# Side-chain changes in an antibody against the DisA DAC domain

A tyrosine sits beside a phenylalanine on a surface loop of the target, the DAC domain of the DNA integrity scanning protein DisA from Clostridioides difficile. An antibody Fv was modelled against this aromatic pair. All structures and binding outcomes here were predicted by computer, and none was measured.

Target: NKNMLYALKMISPGTPLRLGLNNVLRAKTGGLIVIATNEDVMKIVDGGFAINAEYSPSYLYELAKMDGAIVLSGDVKKILFANAQLIPDYFIETSETGTRHRTAERVAKQTGAIVIGISQRRNVITVYRGNEKYVVEDISK

Starting antibody: VH: QITLKESGPTLVKPTQTLTLTCTFSGFSLTTYGMLASWIRQPPGKALEWLALIDDSMKKANNPSLKSRLTVTKDTSKNQVVLTMTNMDPVDTATYYCARLRYNGTFAYWGQGTLVTVSS VL: DIQMTQSPSSLSTSVGDRVTITCRASQGISYSLAWYQQKPGKAPKLLIYEVSDLQSGVASRFSGSGSGTDFTFTISSLQPEDVATYFCQQLLTKDLTFGQGTKLEIK

Here is the predicted structure of the unmutated complex.
Amino acid sequence: NKNMLYALKMISPGTPLRLGLNNVLRAKTGGLIVIATNEDVMKIVDGGFAINAEYSPSYLYELAKMDGAIVLSGDVKKILFANAQLIPDYFIETSETGTRHRTAERVAKQTGAIVIGISQRRNVITVYRGNEKYVVEDISK
Amino acid sequence: QITLKESGPTLVKPTQTLTLTCTFSGFSLTTYGMLASWIRQPPGKALEWLALIDDSMKKANNPSLKSRLTVTKDTSKNQVVLTMTNMDPVDTATYYCARLRYNGTFAYWGQGTLVTVSS
Amino acid sequence: DIQMTQSPSSLSTSVGDRVTITCRASQGISYSLAWYQQKPGKAPKLLIYEVSDLQSGVASRFSGSGSGTDFTFTISSLQPEDVATYFCQQLLTKDLTFGQGTKLEIK
Repeated sequence: NKNMLYALKMISPGTPLRLGLNNVLRAKTGGLIVIATNEDVMKIVDGGFAINAEYSPSYLYELAKMDGAIVLSGDVKKILFANAQLIPDYFIETSETGTRHRTAERVAKQTGAIVIGISQRRNVITVYRGNEKYVVEDISK
Repeated sequence: QITLKESGPTLVKPTQTLTLTCTFSGFSLTTYGMLASWIRQPPGKALEWLALIDDSMKKANNPSLKSRLTVTKDTSKNQVVLTMTNMDPVDTATYYCARLRYNGTFAYWGQGTLVTVSS
Repeated sequence: DIQMTQSPSSLSTSVGDRVTITCRASQGISYSLAWYQQKPGKAPKLLIYEVSDLQSGVASRFSGSGSGTDFTFTISSLQPEDVATYFCQQLLTKDLTFGQGTKLEIK
């Protein structure tokens, strides 16, 4: 599947995004990150702080300590928002049981964007895009 | 700043149709992601969700009440309307309108209106 | 649908006491649970969502814990204004179901 493969390439070991995700995972704060690959993403973002800074793994780590979502530019070069509320269509079906991951799946289905949920309890990173999801194995062992 | 107010009859006879109106102030029902809901509470009993409607007219009703419920909205009056047919004494309850947050919680409630169903 | 069962059904304690109320779901709901306070003659007030997250403006003496099917709501030091009925709500499914409530009174 070309769409999910593209998303997985963005988080390959050693990429700047993967380094940031690993930092969030090790910090055990959890996380909800959306990559704004299209303009529909901005329609479902409510509130938050406009950051508009260059992306770095350490910035992702620090910003993920806040509640809410982090919104990255489509090319993952900028952090656009932090502490944002994502408001996907309530009627979109989801198989997830946690609120963070339910939001992530709905946003991905609604917008087609790449959404990443980080579960501190299960120590996993889950990638959603469209109707697909992929669980990235725990690398912190 | 955001308020919800229920209006309608407080006494209804068995078999009659109940119509309740919820008027929203402080924001528009056309606001993206807006979900309005009706919830009732029989005296001394648990809350029971009845129906919801979103900003784009998508709807859901509590399946246990089937076709007895109709929820509509009038965006020009900033109102949501509940219609419930074939009322019975067991439907005696306080009826609330509320704003449903995307995450399934109800953070904004009207004051509620007691509807008594009796002969 | 998912049934929510609370215990105890009523509770009478003293100001300053620690209060614990439990809620059980008929099936696993992970962390999809909220707690509400309802004072006599008033609409419910959201206190806690996603098990342990305090709603804005809610006092820190209120807390929640648990996961899966078993959940606990705690008031660390009961205040006179806390006299109310407390109930849980599952957030997992669109058939939004509520616990039957626990009536809290002061001796």

Numbering runs sequentially along each chain. In the starting model, the heavy chain gathered around target Tyr90 and Phe91, while the light chain reached target Thr97, Thr99 and Arg102. Each candidate was made from, and compared with, the best design so far, called the template.

## Heavy-chain Gly104 to Leu

Gly104, in CDR-H3, grazed target Tyr90. Leucine was predicted to be a strongly affinity-reducing change, and the template was kept. No reliable pose emerged, perhaps because a long, branched side chain could not fit beside the target's ring.

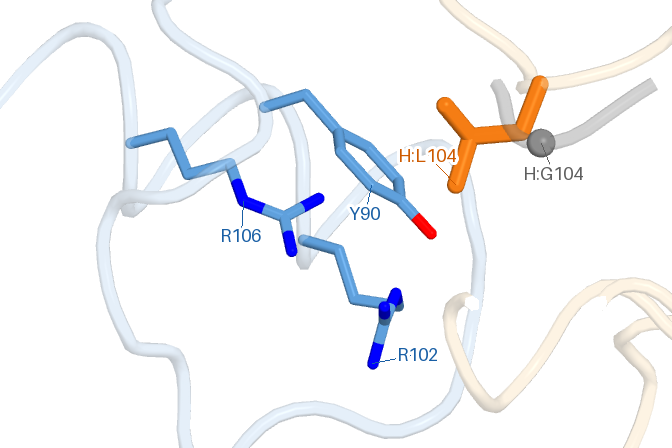
Heavy-chain Gly104 (gray) to Leu (orange), with target Tyr90, Arg102 and Arg106 in blue. Only one of the repeated predictions is pictured each time, with dashes for its possible hydrogen bonds; some don't hold up in repeat predictions, and the text doesn't count them.

## Light-chain Leu91 to Tyr

Leu91, in CDR-L3, lightly touched target Arg102. Predicted affinity improved with tyrosine, and this candidate became the template. The ring brushed both target Thr99 and Arg102. It may have filled the space better, although such faint contacts hardly explain the gain.

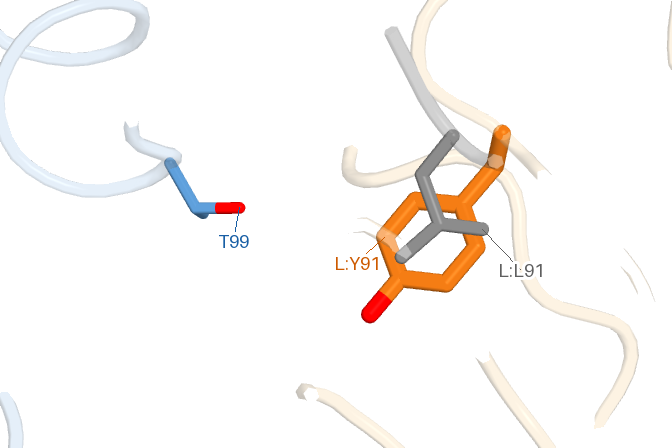
Light-chain Leu91 to Tyr, with target Thr99.

## Heavy-chain Ala60 to Arg

Ala60, in CDR-H2, rested against target Phe91. With arginine, modelled binding stayed about level, and the template stood. Arginine only skimmed Phe91. Heavy-chain Leu52 gained contact with target Tyr90 while heavy-chain Tyr32 lost target Lys43, possibly an even trade.

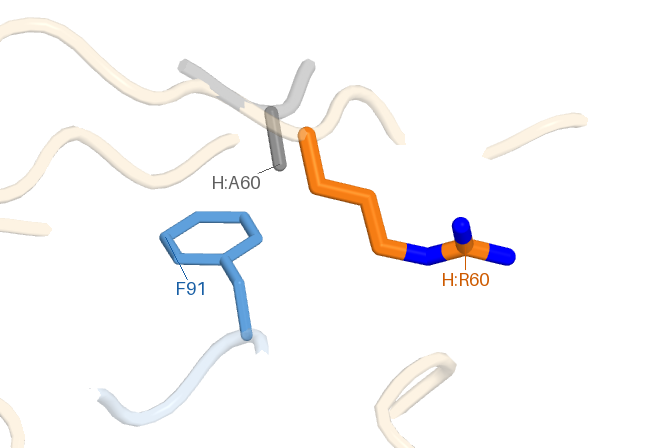
Heavy-chain Ala60 to Arg, with target Phe91.

## Heavy-chain Leu35 to Val

Leu35, in CDR-H1, lay against target Tyr90. The result for valine was far poorer predicted binding, and the change was dropped. The antibody could not be placed with confidence. Valine is also hydrophobic but is one carbon shorter, so reach probably mattered.

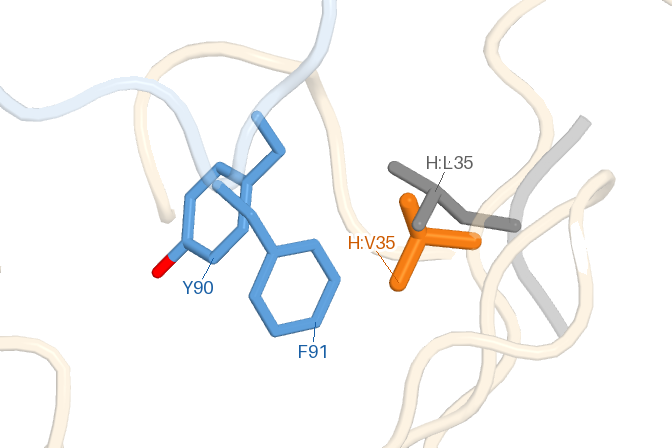
Heavy-chain Leu35 to Val, with target Tyr90 and Phe91.

## Heavy-chain Leu100 to Phe

Leu100, in CDR-H3, also pressed against target Tyr90. Modelled in the complex, the phenylalanine candidate seemed no different as a binder and was not adopted. The ring kept the Tyr90 contact, suggesting that either hydrophobic side chain served. Heavy-chain Tyr32 left target Lys43 and gained packing and a backbone hydrogen bond at target Ile87.

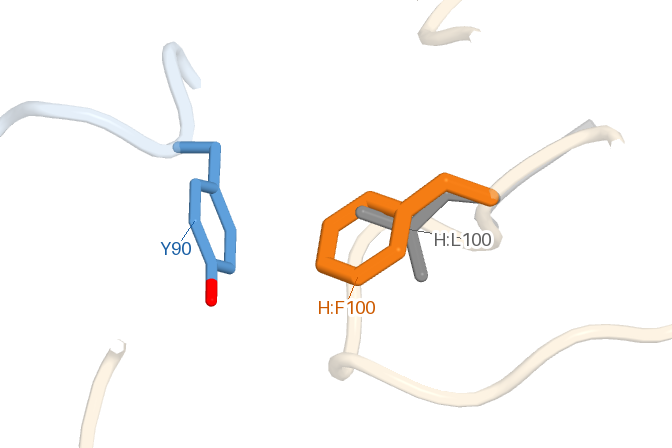
Heavy-chain Leu100 to Phe, with target Tyr90.

## Heavy-chain Tyr32 to Pro

Tyr32, in CDR-H1, leaned on target Lys43 and Ile44 and hydrogen-bonded to target Gln110, all in helices. Proline was computed to reduce affinity and was set aside. It made only a glancing contact with target Ile87. The lost ring and hydroxyl probably outweighed a new backbone hydrogen bond between light-chain Tyr91 and target Arg102.

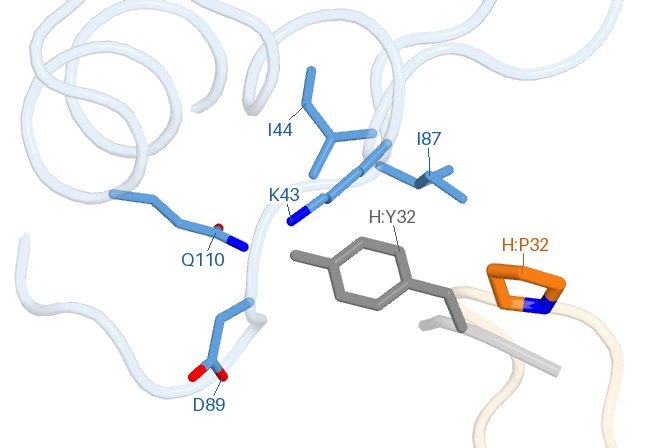
Heavy-chain Tyr32 to Pro, with target Lys43, Ile44, Ile87 and Gln110.

## Heavy-chain Leu52 to Ile

Leu52, in CDR-H2, contacted target Phe91. Predicted affinity was essentially unaltered by isoleucine, so leucine stayed. The isomer met both target Tyr90 and Phe91, and light-chain Tyr31 gained a hydrogen bond to target Arg121. The aromatic pair apparently tolerated different branching at the same size.

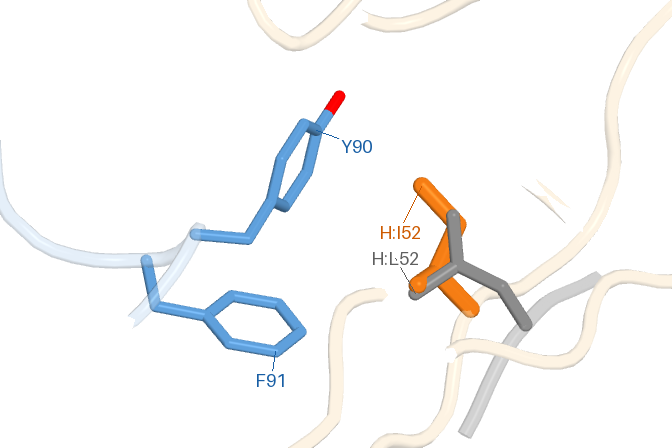
Heavy-chain Leu52 to Ile, with target Tyr90 and Phe91.

## Heavy-chain Tyr32 to Trp

The template's Tyr32 still spanned target Lys43, Ile44 and Gln110. With tryptophan, predicted binding fell steeply, and tyrosine was retained. No dependable pose remained. Tryptophan is bulkier and lacks the hydroxyl, so this result and that for proline suggested a need for tyrosine's particular shape and polar tip.

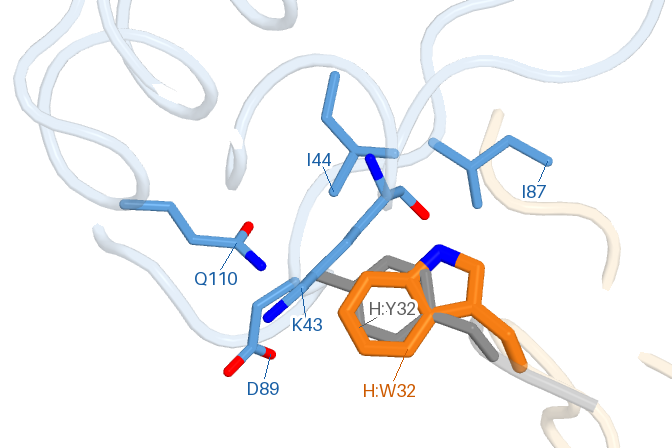
Heavy-chain Tyr32 to Trp, with target Lys43, Ile44, Ile87 and Gln110.

## Light-chain Glu50 to Arg

Glu50, in CDR-L2, sat against target Thr99 and hydrogen-bonded to it. Arginine gave far poorer computed binding and was rejected. The antibody's placement became uncertain. A longer, positive side chain may have disrupted the Thr99 contact and been repelled by nearby target Arg100.

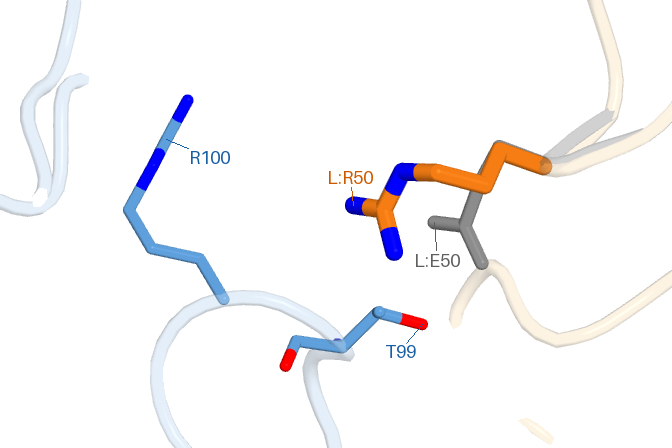
Light-chain Glu50 to Arg, laid onto the template's pose, with target Thr99 and Arg100.

## Light-chain Asp53 to Lys

Asp53, in CDR-L2, had no consistent contact with the target. In the model, the lysine candidate seemed a stronger binder, and it became the template. Lysine likewise found no steady partner. Elsewhere, heavy-chain Tyr32 gained a hydrogen bond to the backbone of target Ile87, and heavy-chain Leu52 reached target Tyr90. Longer-range electrostatics may have helped, but no direct contact explained the gain.

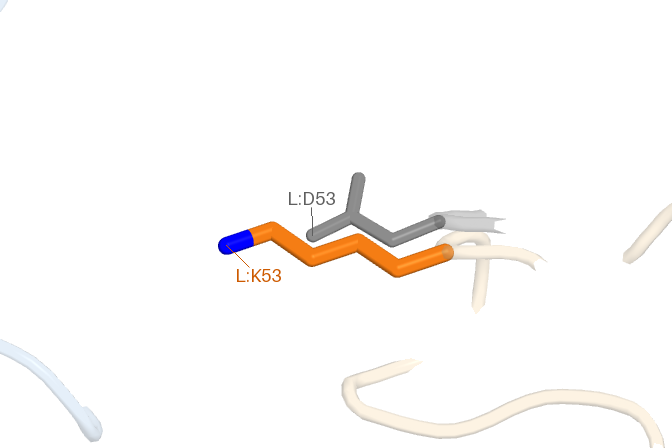
Light-chain Asp53 to Lys, with no target residue near enough to draw.

## Heavy-chain Asp54 to Phe

Asp54, in CDR-H2, touched target Phe91 and lay near the like charge of target Asp89. Phenylalanine was a sharply affinity-reducing change in the prediction and was discarded. Although it removed an apparent repulsion, no trustworthy pose resulted. The ring may have been too bulky or too nonpolar for this position.

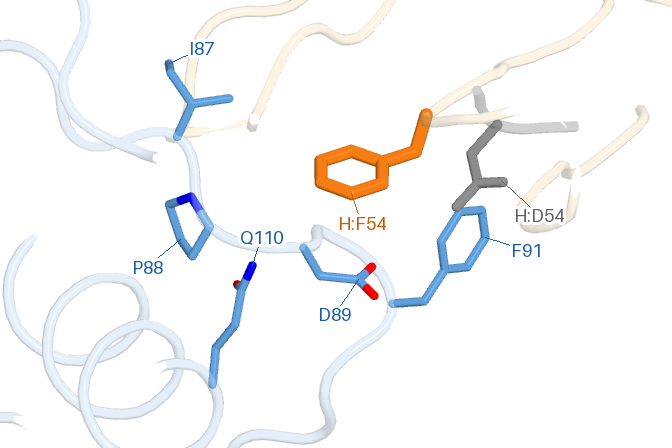
Heavy-chain Asp54 to Phe, with target Ile87, Pro88, Asp89, Phe91 and Gln110.

## Heavy-chain Lys58 to Leu

Lys58, in CDR-H2, formed a salt bridge with target Asp89 and lay along target Phe91. Predicted affinity was severely compromised by leucine, and the template was kept. The antibody took a different pose, with leucine against target Leu8 and Tyr134. The salt bridge had probably helped hold it at the original site.

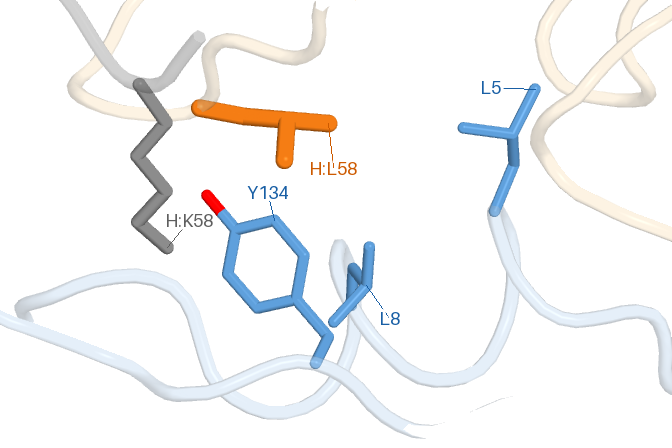
Heavy-chain Lys58 to Leu, with the template laid onto the candidate's pose beside target Leu5, Leu8 and Tyr134.

## Heavy-chain Asp54 to Ile

Asp54, still beside target Asp89 and Phe91, was next changed to isoleucine. Modelled binding dropped heavily, and aspartate stayed. As with phenylalanine, there was no convincing pose. Both results suggested a need for a small polar residue, perhaps to shape the loop or position heavy-chain Lys58, though the target contacts did not settle why.

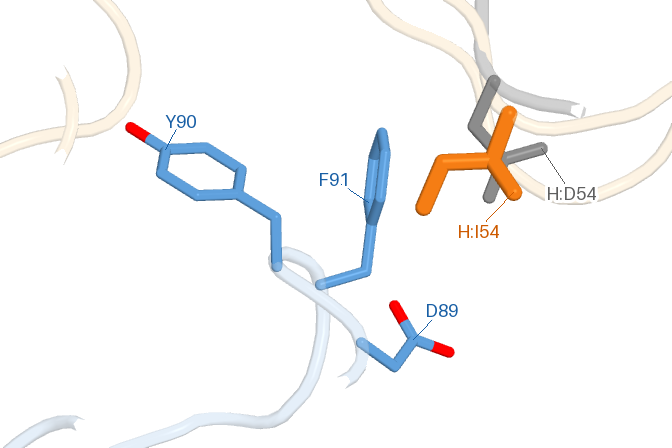
Heavy-chain Asp54 to Ile, with target Asp89, Tyr90 and Phe91.

## Heavy-chain Gly104 to Pro

Gly104 remained in marginal contact with target Tyr90. On balance, proline left predicted binding unaffected and was not carried forward. It settled against Tyr90 as heavy-chain Leu100 lost that contact. Heavy-chain Arg101 gained a salt bridge with target Asp46 and packing against target Ile87. Proline's compact ring apparently fitted where leucine had not.

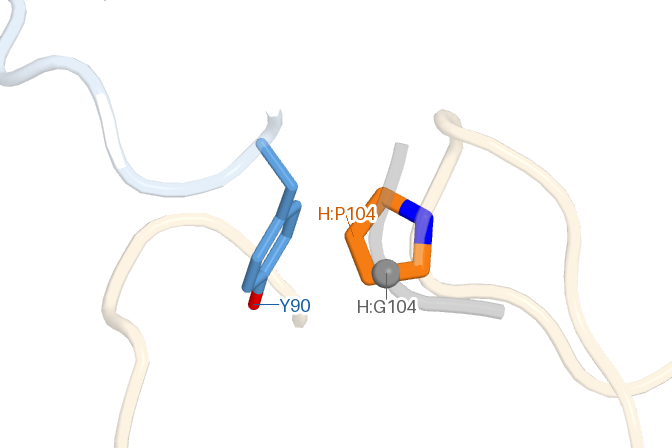
Heavy-chain Gly104 to Pro, with target Tyr90.

## Heavy-chain Leu52 to Ser

Leu52 now touched both target Tyr90 and Phe91. As modelled, the serine candidate seemed a much weaker binder and was dropped. It had no well-defined pose. Since isoleucine had been tolerated, the likely cause was the loss of hydrophobic bulk against the rings.

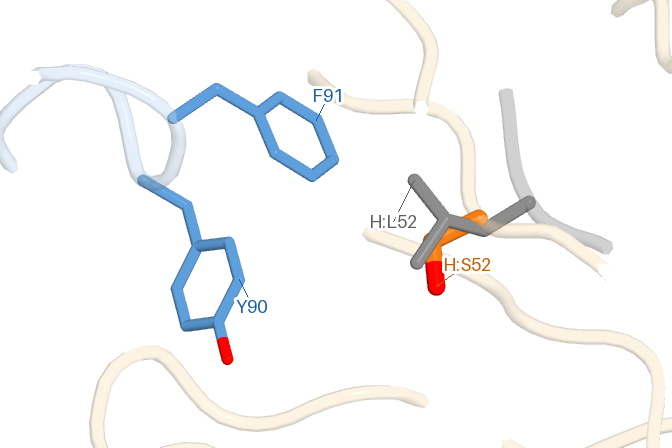
Heavy-chain Leu52 to Ser, with target Tyr90 and Phe91.

## Light-chain Tyr31 to Asp

Tyr31, in CDR-L1, rested on target Arg121. Aspartate was predicted to be a strongly affinity-enhancing change, and this candidate became the template. It tucked against target Thr99 and hydrogen-bonded to both its backbone and side chain. Light-chain Lys53 gained a salt bridge with target Asp67, while light-chain Glu50 lost its hydrogen bond to Thr99. A short carboxylate suits the exposed backbone amide at the start of a helix, where Thr99 lies, and this fit probably contributed alongside the salt bridge.

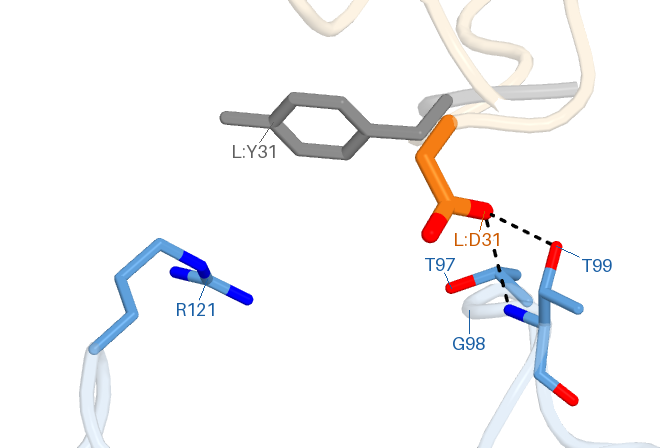
Light-chain Tyr31 to Asp, with target Thr97, Gly98, Thr99 and Arg121.

## Heavy-chain Tyr102 to Leu

Tyr102, in CDR-H3, covered target Ile87 and Pro88. Computed affinity was compromised by leucine, and the template stood. Leucine met target Ile87 and Tyr90 but no longer Pro88, while heavy-chain Tyr32 gained a hydrogen bond to the backbone of target Asp89. Aromatic rings pack well against proline, and losing that pairing may explain the decline.

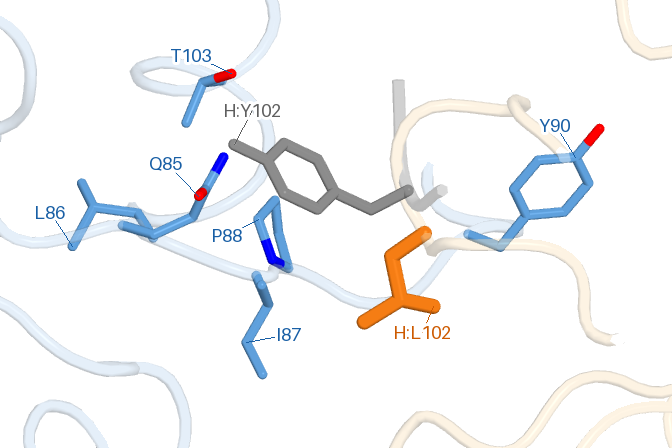
Heavy-chain Tyr102 to Leu, with target Ile87, Pro88, Tyr90 and Thr103.

## Light-chain Tyr31 to Asp, Asp53 to Lys and Leu91 to Tyr together

The best design carried these three light-chain changes and the starting heavy chain. It was predicted to bind far better than the starting antibody, with a confidently modelled interface.

Final antibody: VH: QITLKESGPTLVKPTQTLTLTCTFSGFSLTTYGMLASWIRQPPGKALEWLALIDDSMKKANNPSLKSRLTVTKDTSKNQVVLTMTNMDPVDTATYYCARLRYNGTFAYWGQGTLVTVSS VL: DIQMTQSPSSLSTSVGDRVTITCRASQGISDSLAWYQQKPGKAPKLLIYEVSKLQSGVASRFSGSGSGTDFTFTISSLQPEDVATYFCQQYLTKDLTFGQGTKLEIK

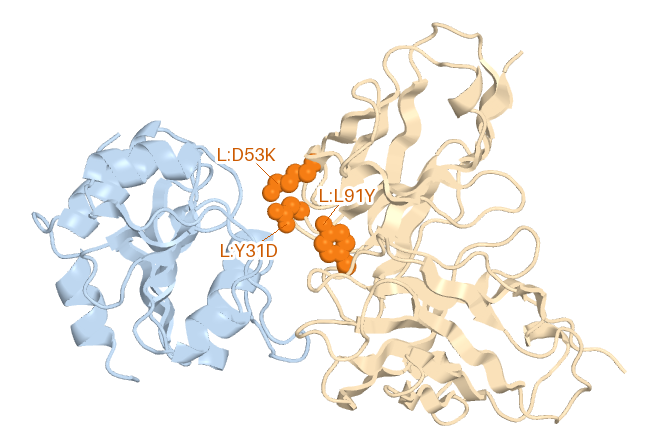
The final complex, with the target pale blue, the antibody pale orange and the changed side chains as orange spheres.

## What the target asked of a binder

Around target Tyr90 and Phe91, the predictions favored sizeable hydrophobic side chains on the heavy chain: leucine at 35, leucine or isoleucine at 52, and leucine or phenylalanine at 100, with compact glycine or proline at 104. Beside this patch, they favored heavy-chain Lys58 paired with target Asp89, heavy-chain Asp54 despite its like charge, and heavy-chain tyrosines at 32 and 102, facing target Gln110 and Pro88 respectively.

On the light chain, they favored aspartate at 31 and glutamate at 50 against target Thr99, lysine at 53 within reach of target Asp67, and tyrosine at 91. Light-chain Leu92 and Lys94 contacted the target but were never varied.

The predictions argued against shortening heavy-chain Leu35 or Leu52, putting leucine at heavy-chain 102 or 104, replacing heavy-chain Tyr32 with proline or tryptophan, making heavy-chain 54 or 58 hydrophobic, and reversing the charge at light-chain 50.